# Designing a minibinder against a bacterial cytidyltransferase-like protein

The target is a bacterial cytidyltransferase-like domain-containing protein.

Target sequence: MKQIIVAVSGGFDPVHIGHVRMFSEAKKLGDKLVVILNNDNWLKKKKGFAFMPEVERKELLEALGCVDEVVFSKHLPDPQDMSVSEDLLDLRPHVFVNGGDRNEANAADPNSSLYKDIQACEEVGIEIVYNIGEGGKVQSSSWLLMHYLENVPCPCGSGKEWKYCHGAP

Starting binder sequence: NNQDEKEIKEQIKINKIMHKMLVRRMKEEIKQIKEEHGDDPDSEEAQAKIQKARDKAAADYLFIMNTTLKAAQ

The predicted pose of the binder on its target:
């Protein structure tokens, strides 16, 4: 039985519900969702730092029910090529999925990393999907999230709940 | 709404893991500070560094909390 492998890529530093929605929609396109996780070298080049190290980011992604496998990108220190084209050629997914911030306009720009990813996909027959998660903003009340987030123990170690410690007005 | 509830549960699960990671990082940093001040971990200098580590864990949590809430809107 042939598995349809779907891939997404990104830094996910940290992963959040908008990403989770995108992953859930991408998973519907196949049998297995693989995340190509941009490594710390990519993040340092892209934004100057990593908020979470790549091993922690991988652990978070692996905890998601919709994510079947996480592989690190192969970016070297101070990378010149910010694309995941080499990783796509190694993985050979059937579908490479892109969110709204990686759209057809970016795909047409030869200086964009998406352009290089698209070239690799076309060379080896990987299907490209754009705009996954467009209009898919979470519309729910954040009351449940706020309640949870305010009532955890403050990570400072005081023994107080967040809302009565560093989260106090 | 059923899909929103599933996504919120996944987010809470992720945030629980992130919270544990922040606490672990803070504890390791405090351990390093105490090792650096081995003879006098209660010194004013050591305690100021320890308080900075605790405040940093809280600042990182605030960043995660705000990112979580912004993404949920």
């Amino acid at each position: 039985m042939k598995q349809i492998i779907v891939a997404v890529s990104g830094g996910f530093d940290p992963v959040h519900i908008g990403h989770v929605r995108m992953f859930s929609e991408a998973k519907k396109l196949g049998d297995k969702l693989v995340v190509i996780l941009n490594n710390d070298n990519w993040l340092k080049k892209k934004k100057g730092f990593a908020f979470m190290p790549e091993v922690e980011r991988k652990e978070l992604l692996e905890a998601l029910g919709c994510v079947d496998e996480v592989v690190f990108s192969k970016h070297l220190p101070d990378p010149q090529d910010m694309s995941v084209s080499e990783d796509l050629l190694d993985l050979r997914p059937h579908v490479f999925v892109n969110g709204g911030d990686r759209n057809e306009a970016n795909a047409a720009d030869p200086n964009s990393s998406l352009y290089k990813d698209i070239q690799a996909c076309e060379e080896v027959g990987i299907e490209i999907v754009y705009n996954i998660g467009e209009g898919g903003k979470v519309q729910s009340s954040s009351w449940l999230l706020m309640h949870y987030l305010e009532n955890v123990p403050c990570p400072c170690g005081s023994g107080k709940e967040w809302k009565y410690c560093h989260g106090a007005p | 709404n059923n899909q929103d509830e599933k996504e919120i549960k996944e987010q809470i699960k992720i945030n629980k893991i992130m919270h544990k990671m922040l606490v672990r990082r803070m504890k390791e940093e405090i351990k390093q500070i105490k090792e650096e001040h081995g003879d006098d971990p209660d010194s004013e200098e050591a305690q100021a560094k320890i308080q900075k580590a605790r405040d940093k864990a809280a600042a990182d949590y605030l960043f995660i909390m705000n990112t979580t809430l912004k993404a949920a809107q």

All structures and binding effects described here are predicted by computer, and none is an experimental finding.

1. What happens when the starting binder, our first reference, takes I to V at position 8, M to K at position 18 and A to V at position 58? I8 touches target I17 and L145, M18 lies against target P14, M52 and L60, and A58 meets target W162 and H166. The modelled interaction gets much weaker, and the mutations are dropped. No reliable bound arrangement emerges. Placing lysine's charge in a hydrophobic patch is a plausible cause, although either valine could contribute.

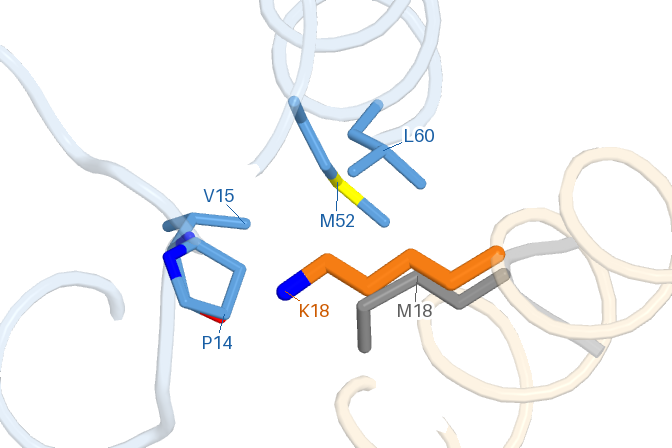
M to K at position 18, overlaid on the reference pose, with the old side chain gray, the new one orange and target P14, V15, M52 and L60 blue. Each close-up shows one of several predicted models, with close polar atoms joined by dashes; the text goes by what most predictions agree on, which may be fewer bonds.

2. How does the binder fare with I to V at position 14 and F to Y at position 63? I14 sits among target V15, L60 and L64, and F63 rests on target F51. The modelled interaction gets stronger, and this design becomes the reference. Both new residues keep the same partners, while binder Q3 gains a hydrogen bond to target S24 and binder H19 meets target P153. The swaps preserve hydrophobic and aromatic character, but the contacts do not reveal which one helps.

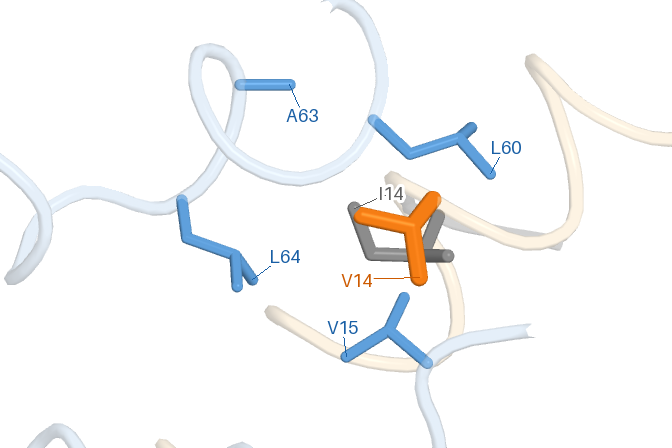
I to V at position 14, beside target V15, L60, A63 and L64.

3. What follows from E to I at position 10, I to A at position 12 and M to L at position 65? E10 hydrogen-bonds to the backbone of target G65, I12 touches target Y148, and M65 contacts target L149 and W162. The result is a much weaker modelled interaction, so the reference stays. I10 touches target V20 but cannot make the hydrogen bond, while A12 and L65 keep their partners. Binder D4 also loses its salt bridge to target R21, so lost polar contacts may be part of the cost.

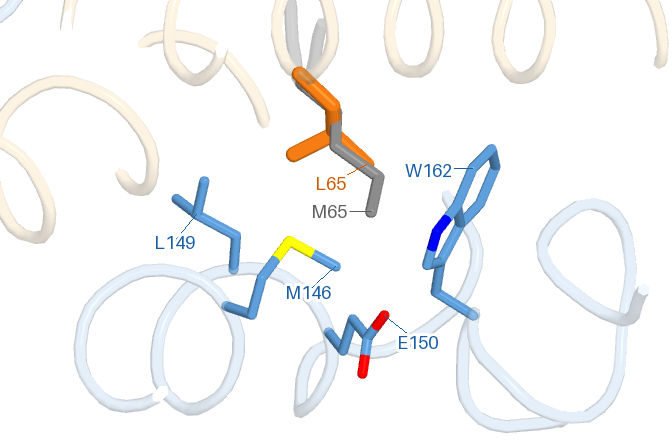
M to L at position 65, beside target M146, L149, E150 and W162.

4. What is the effect of V to L at position 23, Y to M at position 63 and Q to L at position 73? V23 rests on target P155 and Y63 on target F51, while Q73 only grazes target K137. The modelled interaction weakens sharply, and none of these is kept. The binder cannot be placed with confidence. Losing the aromatic ring next to target F51 may matter, as may crowding at target P155.

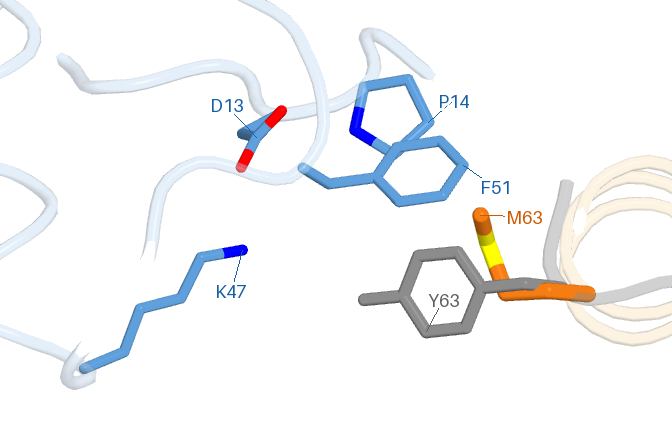
Y to M at position 63, overlaid on the reference pose near target D13, P14, K47 and F51.

5. What comes of V to Q at position 14, I to V at position 64 and M to E at position 65? V14 contacts target V15, L60 and L64, I64 touches target F51, and M65 meets target L149 and W162. The reference holds, as the modelled interaction is far weaker. There is no dependable pose to inspect. Glutamine and glutamate probably pay to shed water against hydrophobic side chains that offer little in return.

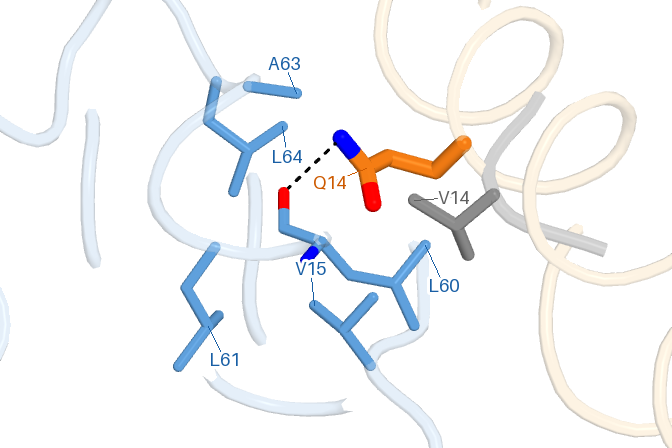
V to Q at position 14, beside target V15, L60, L61, A63 and L64.

6. How do Q to E at position 3 and I to K at position 12 play out? Q3 hydrogen-bonds to target S24, and I12 leans on target Y148. The modelled interaction is essentially unchanged, and the reference is retained. E3 only brushes target S24 and K28, which suggests that the hydrogen bond is dispensable. K12 still lies against target Y148, perhaps because lysine's long carbon chain can stand in for isoleucine.

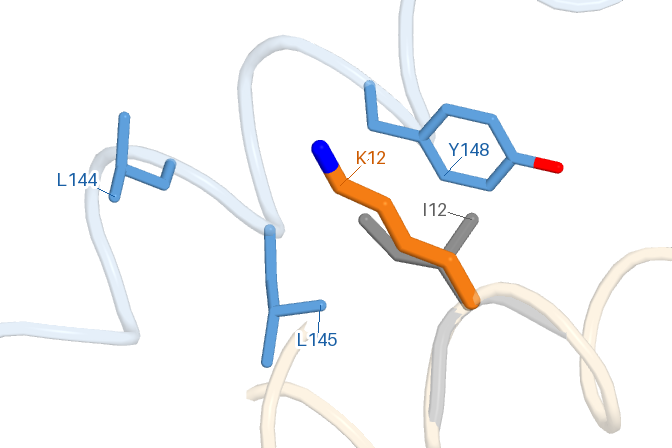
I to K at position 12, beside target L144, L145 and Y148.

7. What about Q to A at position 3, V to E at position 14 and M to Y at position 21? Q3 bonds to target S24, V14 sits among target V15, L60 and L64, and M21 lies along target E56, E59 and L60. The modelled interaction becomes much weaker, and the variant is set aside. No convincing complex is predicted. As in round 5, a polar side chain at position 14 is a likely culprit, though it is not tested alone.

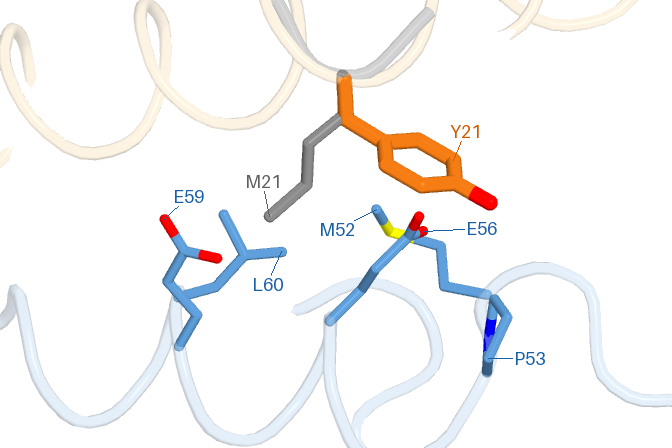
M to Y at position 21, overlaid on the reference pose near target M52, P53, E56, E59 and L60.

8. What changes with E to D at position 7, Q to R at position 11 and V to I at position 23? E7 touches target I17 and V20 and forms a salt bridge with target R21. Q11 contacts target H16, I17 and L145, bonding to the I17 backbone, and V23 meets target P155. A much weaker modelled interaction leaves the reference in place. The binder shifts: D7 scarcely reaches target R21, and R11 bonds to the backbone of target Q139 instead, while I23 keeps its partner. Side-chain length at positions 7 and 11 probably helps to seat the helix.

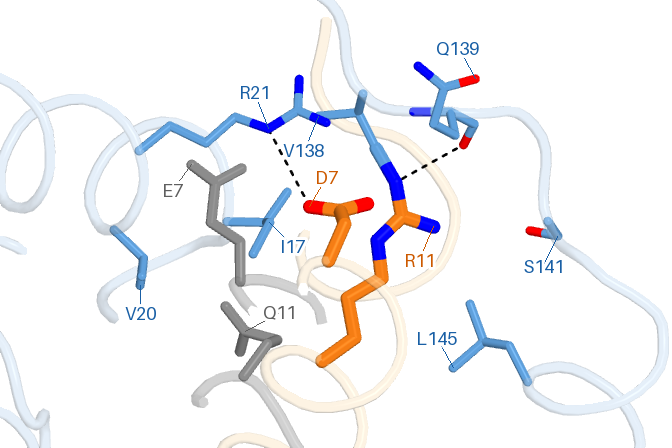
Q to R at position 11 and E to D at position 7, beside target I17, V20, R21, V138, Q139 and L145.

9. Where do E to Q at position 10, I to K at position 64 and Q to N at position 73 lead? E10 bonds to the backbone of target G65, I64 touches target F51, and Q73 skims target K137. The modelled interaction gets weaker, and the mutations are discarded. Q10 preserves the hydrogen bond and K64 still meets target F51, while N73 has no lasting partner. Binder V14 loses target V15, and binder T68 loses target L149. The lysine may unsettle this hydrophobic face.

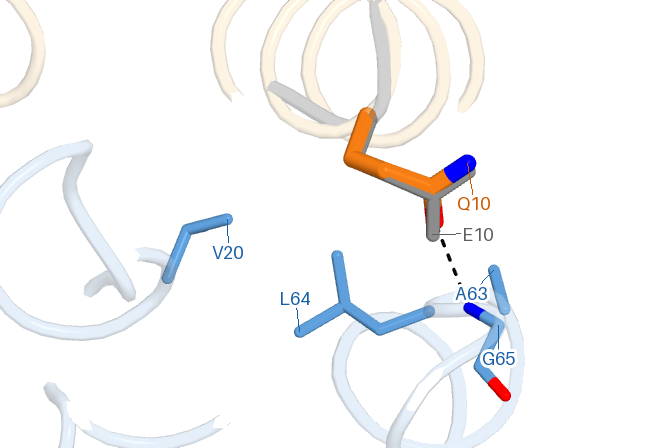
E to Q at position 10, beside target V20, A63, L64 and G65.

10. How does the interface respond to R to N at position 25 and R to L at position 54? R25 forms a salt bridge with target E56, and R54 rests against target C156. The modelled interaction stays about level, so the reference remains. N25 hydrogen-bonds to target E56, binder R24 takes over the salt bridge, and L54 still touches target C156. The neighbouring arginine seems to compensate for the lost charge pair.

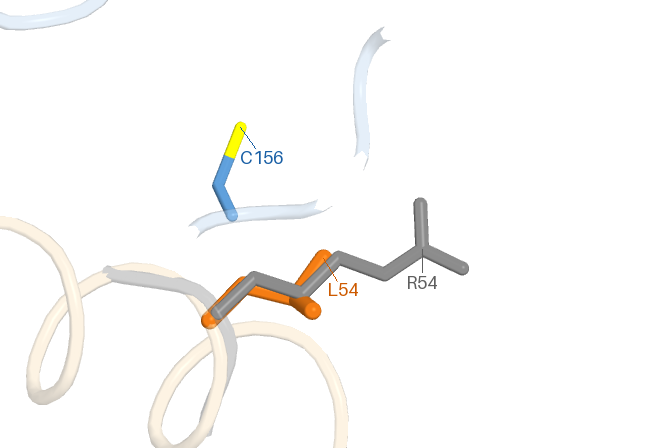
R to L at position 54, beside target C156.

11. What do M to F at position 18 and M to L at position 65 bring? M18 contacts target P14, M52 and L60, and M65 contacts target L149 and W162. They make the modelled interaction much weaker and are not carried forward. Both new residues keep those partners, so the contacts do not explain the drop. Flexible, unbranched methionine may fit where a ring or a branch does not. L65 also appears in round 3, so F18 cannot simply take the blame.

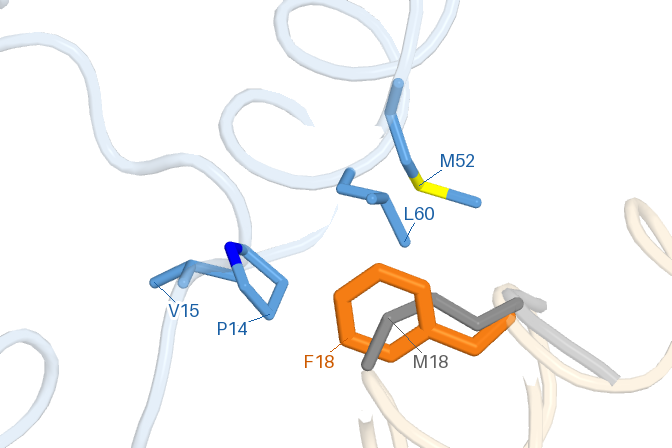
M to F at position 18, beside target P14, V15, M52 and L60.

12. What results from D to V at position 4, N to L at position 15 and Y to S at position 61? D4 pairs with target R21 and touches target V138, while N15 grazes target Y148 and L149. Y61 lies against target V152, P155 and W162 and bonds to the backbone of target L149. The modelled interaction is far weaker, and the reference stands. V4 loses the salt bridge, L15 meets target H16 and L149, and S61 touches only target P14. Losing the tyrosine's contacts and the charge pair probably outweighs any new packing.

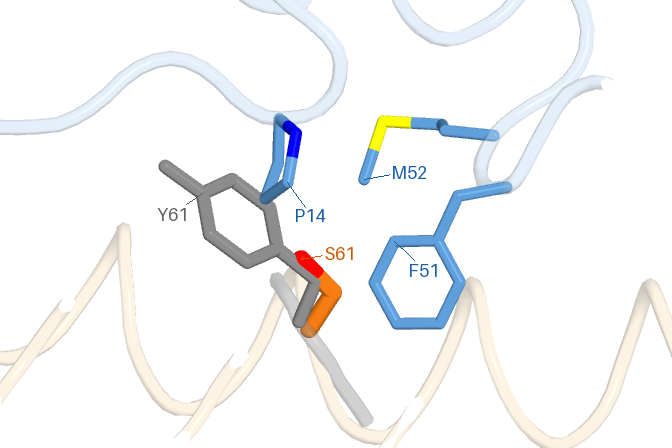
Y to S at position 61, with the old binder overlaid on the new pose near target P14, F51 and M52.

13. How does the design do with K to N at position 13 and Y to P at position 63? K13 hydrogen-bonds to the backbone of target A63, and Y63 rests on target F51. This pair greatly weakens the modelled interaction and is dropped. N13 hardly reaches target A63, and P63 has no stable target contact. Proline lacks both an aromatic ring and a backbone NH, so it may distort the second helix as well as giving up packing.

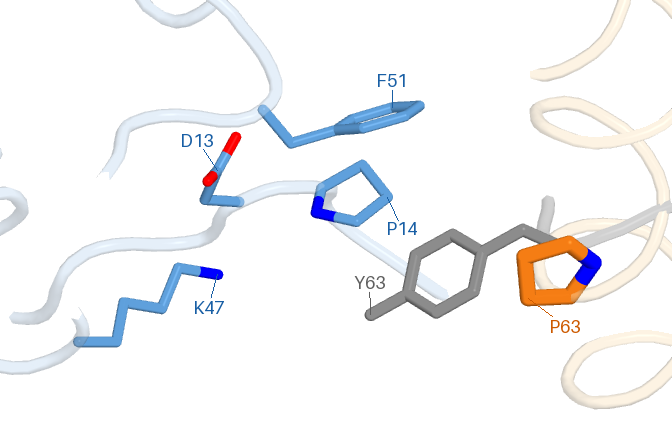
Y to P at position 63, near target D13, P14, K47 and F51.

14. What happens with M to R at position 18 and D to A at position 60? M18 sits against target P14, M52 and L60, and D60 touches target F51. The modelled interaction gets much weaker, and the reference is kept. R18 bonds to the backbone of target V15 and still meets target M52 and L60, while A60 keeps its partner. Binder V14 loses target V15. As with lysine in round 1, burying a charge at position 18 is the likely cost.

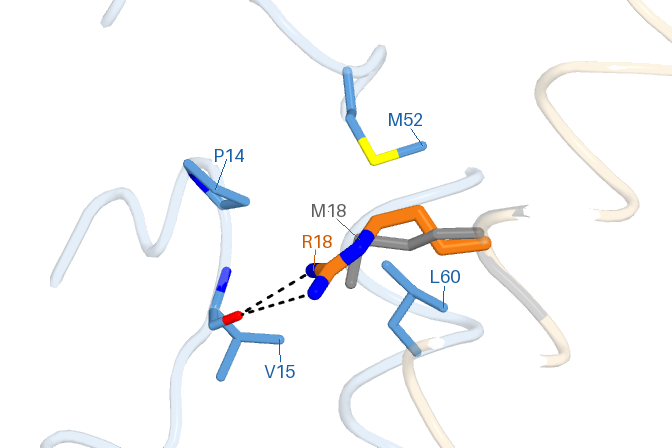
M to R at position 18, beside target P14, V15, M52 and L60.

15. What is the outcome of Q to R at position 3, K to E at position 16 and A to G at position 72? Q3 bonds to target S24, K16 touches target Y148, and A72 lightly brushes target I17, V138, Q139, S142 and L145. There is little change in the modelled interaction, and the reference stays. R3 forms a salt bridge with target E25 but approaches the positive target R21, effects that may cancel. E16 keeps its partner, and G72 grazes target K137. The alanine apparently contributes little.

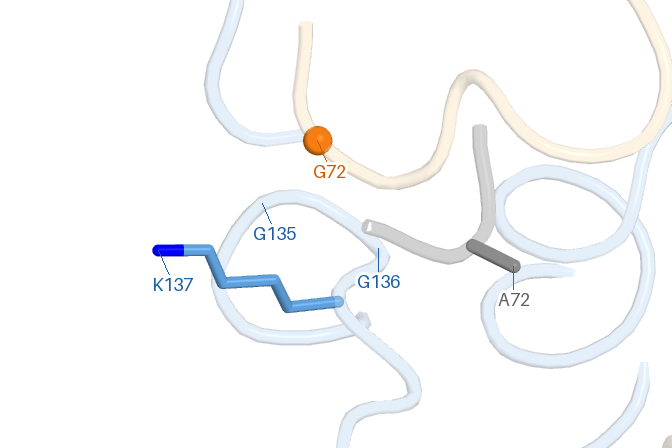
A to G at position 72, with the old binder overlaid on the new pose near target G135, G136 and K137.

16. What follows from N to L at position 15, M to F at position 21 and A to L at position 72? N15 grazes target Y148 and L149, M21 lies along target E56, E59 and L60, and A72 brushes the patch around target I17 and V138. The modelled interaction gets stronger, making this the new reference. L15 settles against target Y148 and L149, L72 reaches target I17, V138, S142 and L145, and F21 keeps the methionine's partners. Binder N1 and D4 gain hydrogen bonds to the target's Q139–S140 loop. Filling loosely occupied hydrophobic sites probably helps, though no single mutation can be credited.

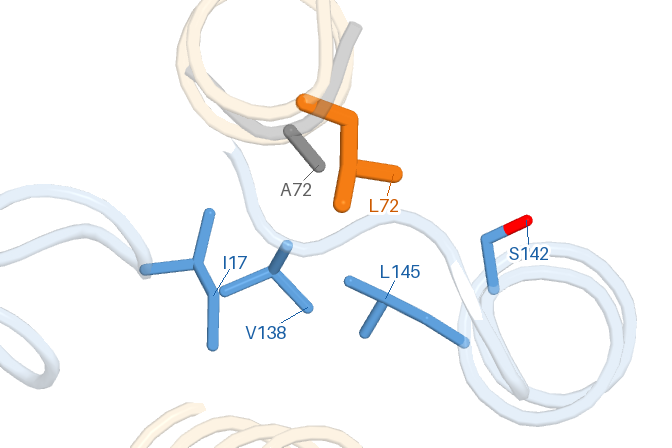
A to L at position 72, beside target I17, V138, S142 and L145.

17. How do N to S at position 1, Q to M at position 3 and L to F at position 72 fare? The backbone of N1 bonds to target S140, Q3 skims target K28, and L72 contacts target I17, V138, S142 and L145. The modelled interaction weakens greatly, so the reference is unchanged. S1 only grazes target Q139, M3 meets target I17 and V138, and F72 keeps the leucine's partners except target S142. Binder D4 loses its hold on target R21, V138 and Q139. The two new hydrophobic side chains may crowd one patch and displace the start of the first helix.

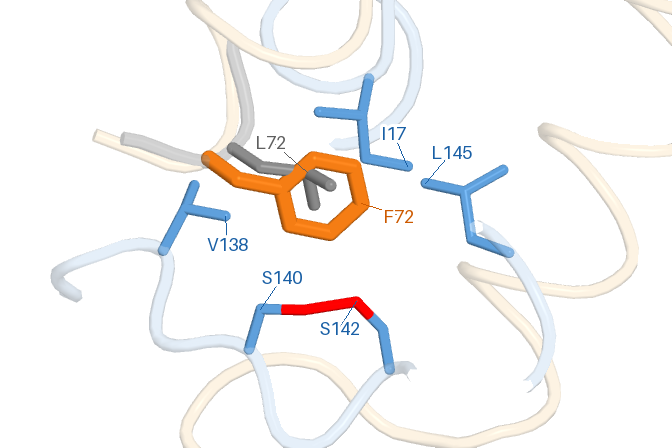
L to F at position 72, beside target I17, V138, S140, S142 and L145.

18. What comes of V to S at position 14, L to Y at position 62 and T to Y at position 68? V14 contacts target V15, L60 and L64, L62 touches target W162, and T68 meets target L145 and L149. The modelled interaction is weaker, and the reference stays. S14 makes only faint contacts, Y62 keeps its partner, and Y68 turns to target H16 and I17. Binder D4 again loses its salt bridge. Serine probably underfills its hydrophobic site, and the bulk at position 68 may add to the cost.

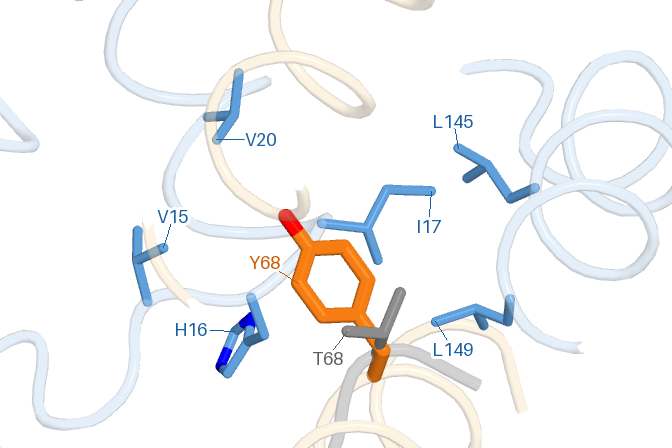
T to Y at position 68, beside target V15, H16, I17, V20, L145 and L149.

The best design overall comes from round 16. It carries V14 and Y63 from round 2 together with L15, F21 and L72, and its modelled interaction is stronger than that of the starting binder.

Final binder sequence: NNQDEKEIKEQIKVLKIMHKFLVRRMKEEIKQIKEEHGDDPDSEEAQAKIQKARDKAAADYLYIMNTTLKALQ

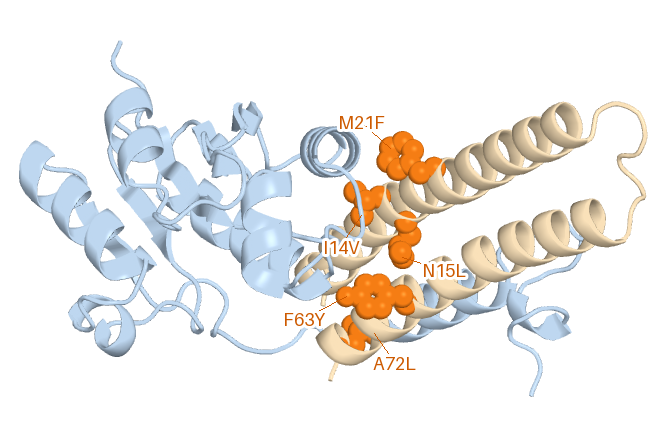
The final complex, with the target pale blue, the binder pale orange and the side chains that differ from the start as orange spheres.

What does this target want from a binder? The predictions favor hydrophobic side chains of well-matched size, although mutations come in groups and each preference is an inference. On the first helix, they favor a compact nonpolar residue at position 14 against target V15, L60 and L64, and methionine at 18 against target P14, M52 and L60. Leucine fits at 15 and phenylalanine at 21. On the second helix, they favor tyrosine at 61 and methionine at 65 by target L149 and W162, an aromatic ring at 63 by target F51, and leucine at 72 by target I17, V138 and L145.

Around that core, the predictions favor keeping binder D4 and E7 paired with target R21, and binder Q11 bonded to the backbone of target I17. Binder positions 3, 12, 16, 25 and 54 accept some substitutions with little predicted effect. The changes to avoid are polar or charged residues at 14, 18, 64 and 65, a small residue at 61, and proline within the second helix. Even hydrophobic swaps call for care, since phenylalanine at 18 or 72 and leucine at 65 appear only in designs with much weaker predicted binding.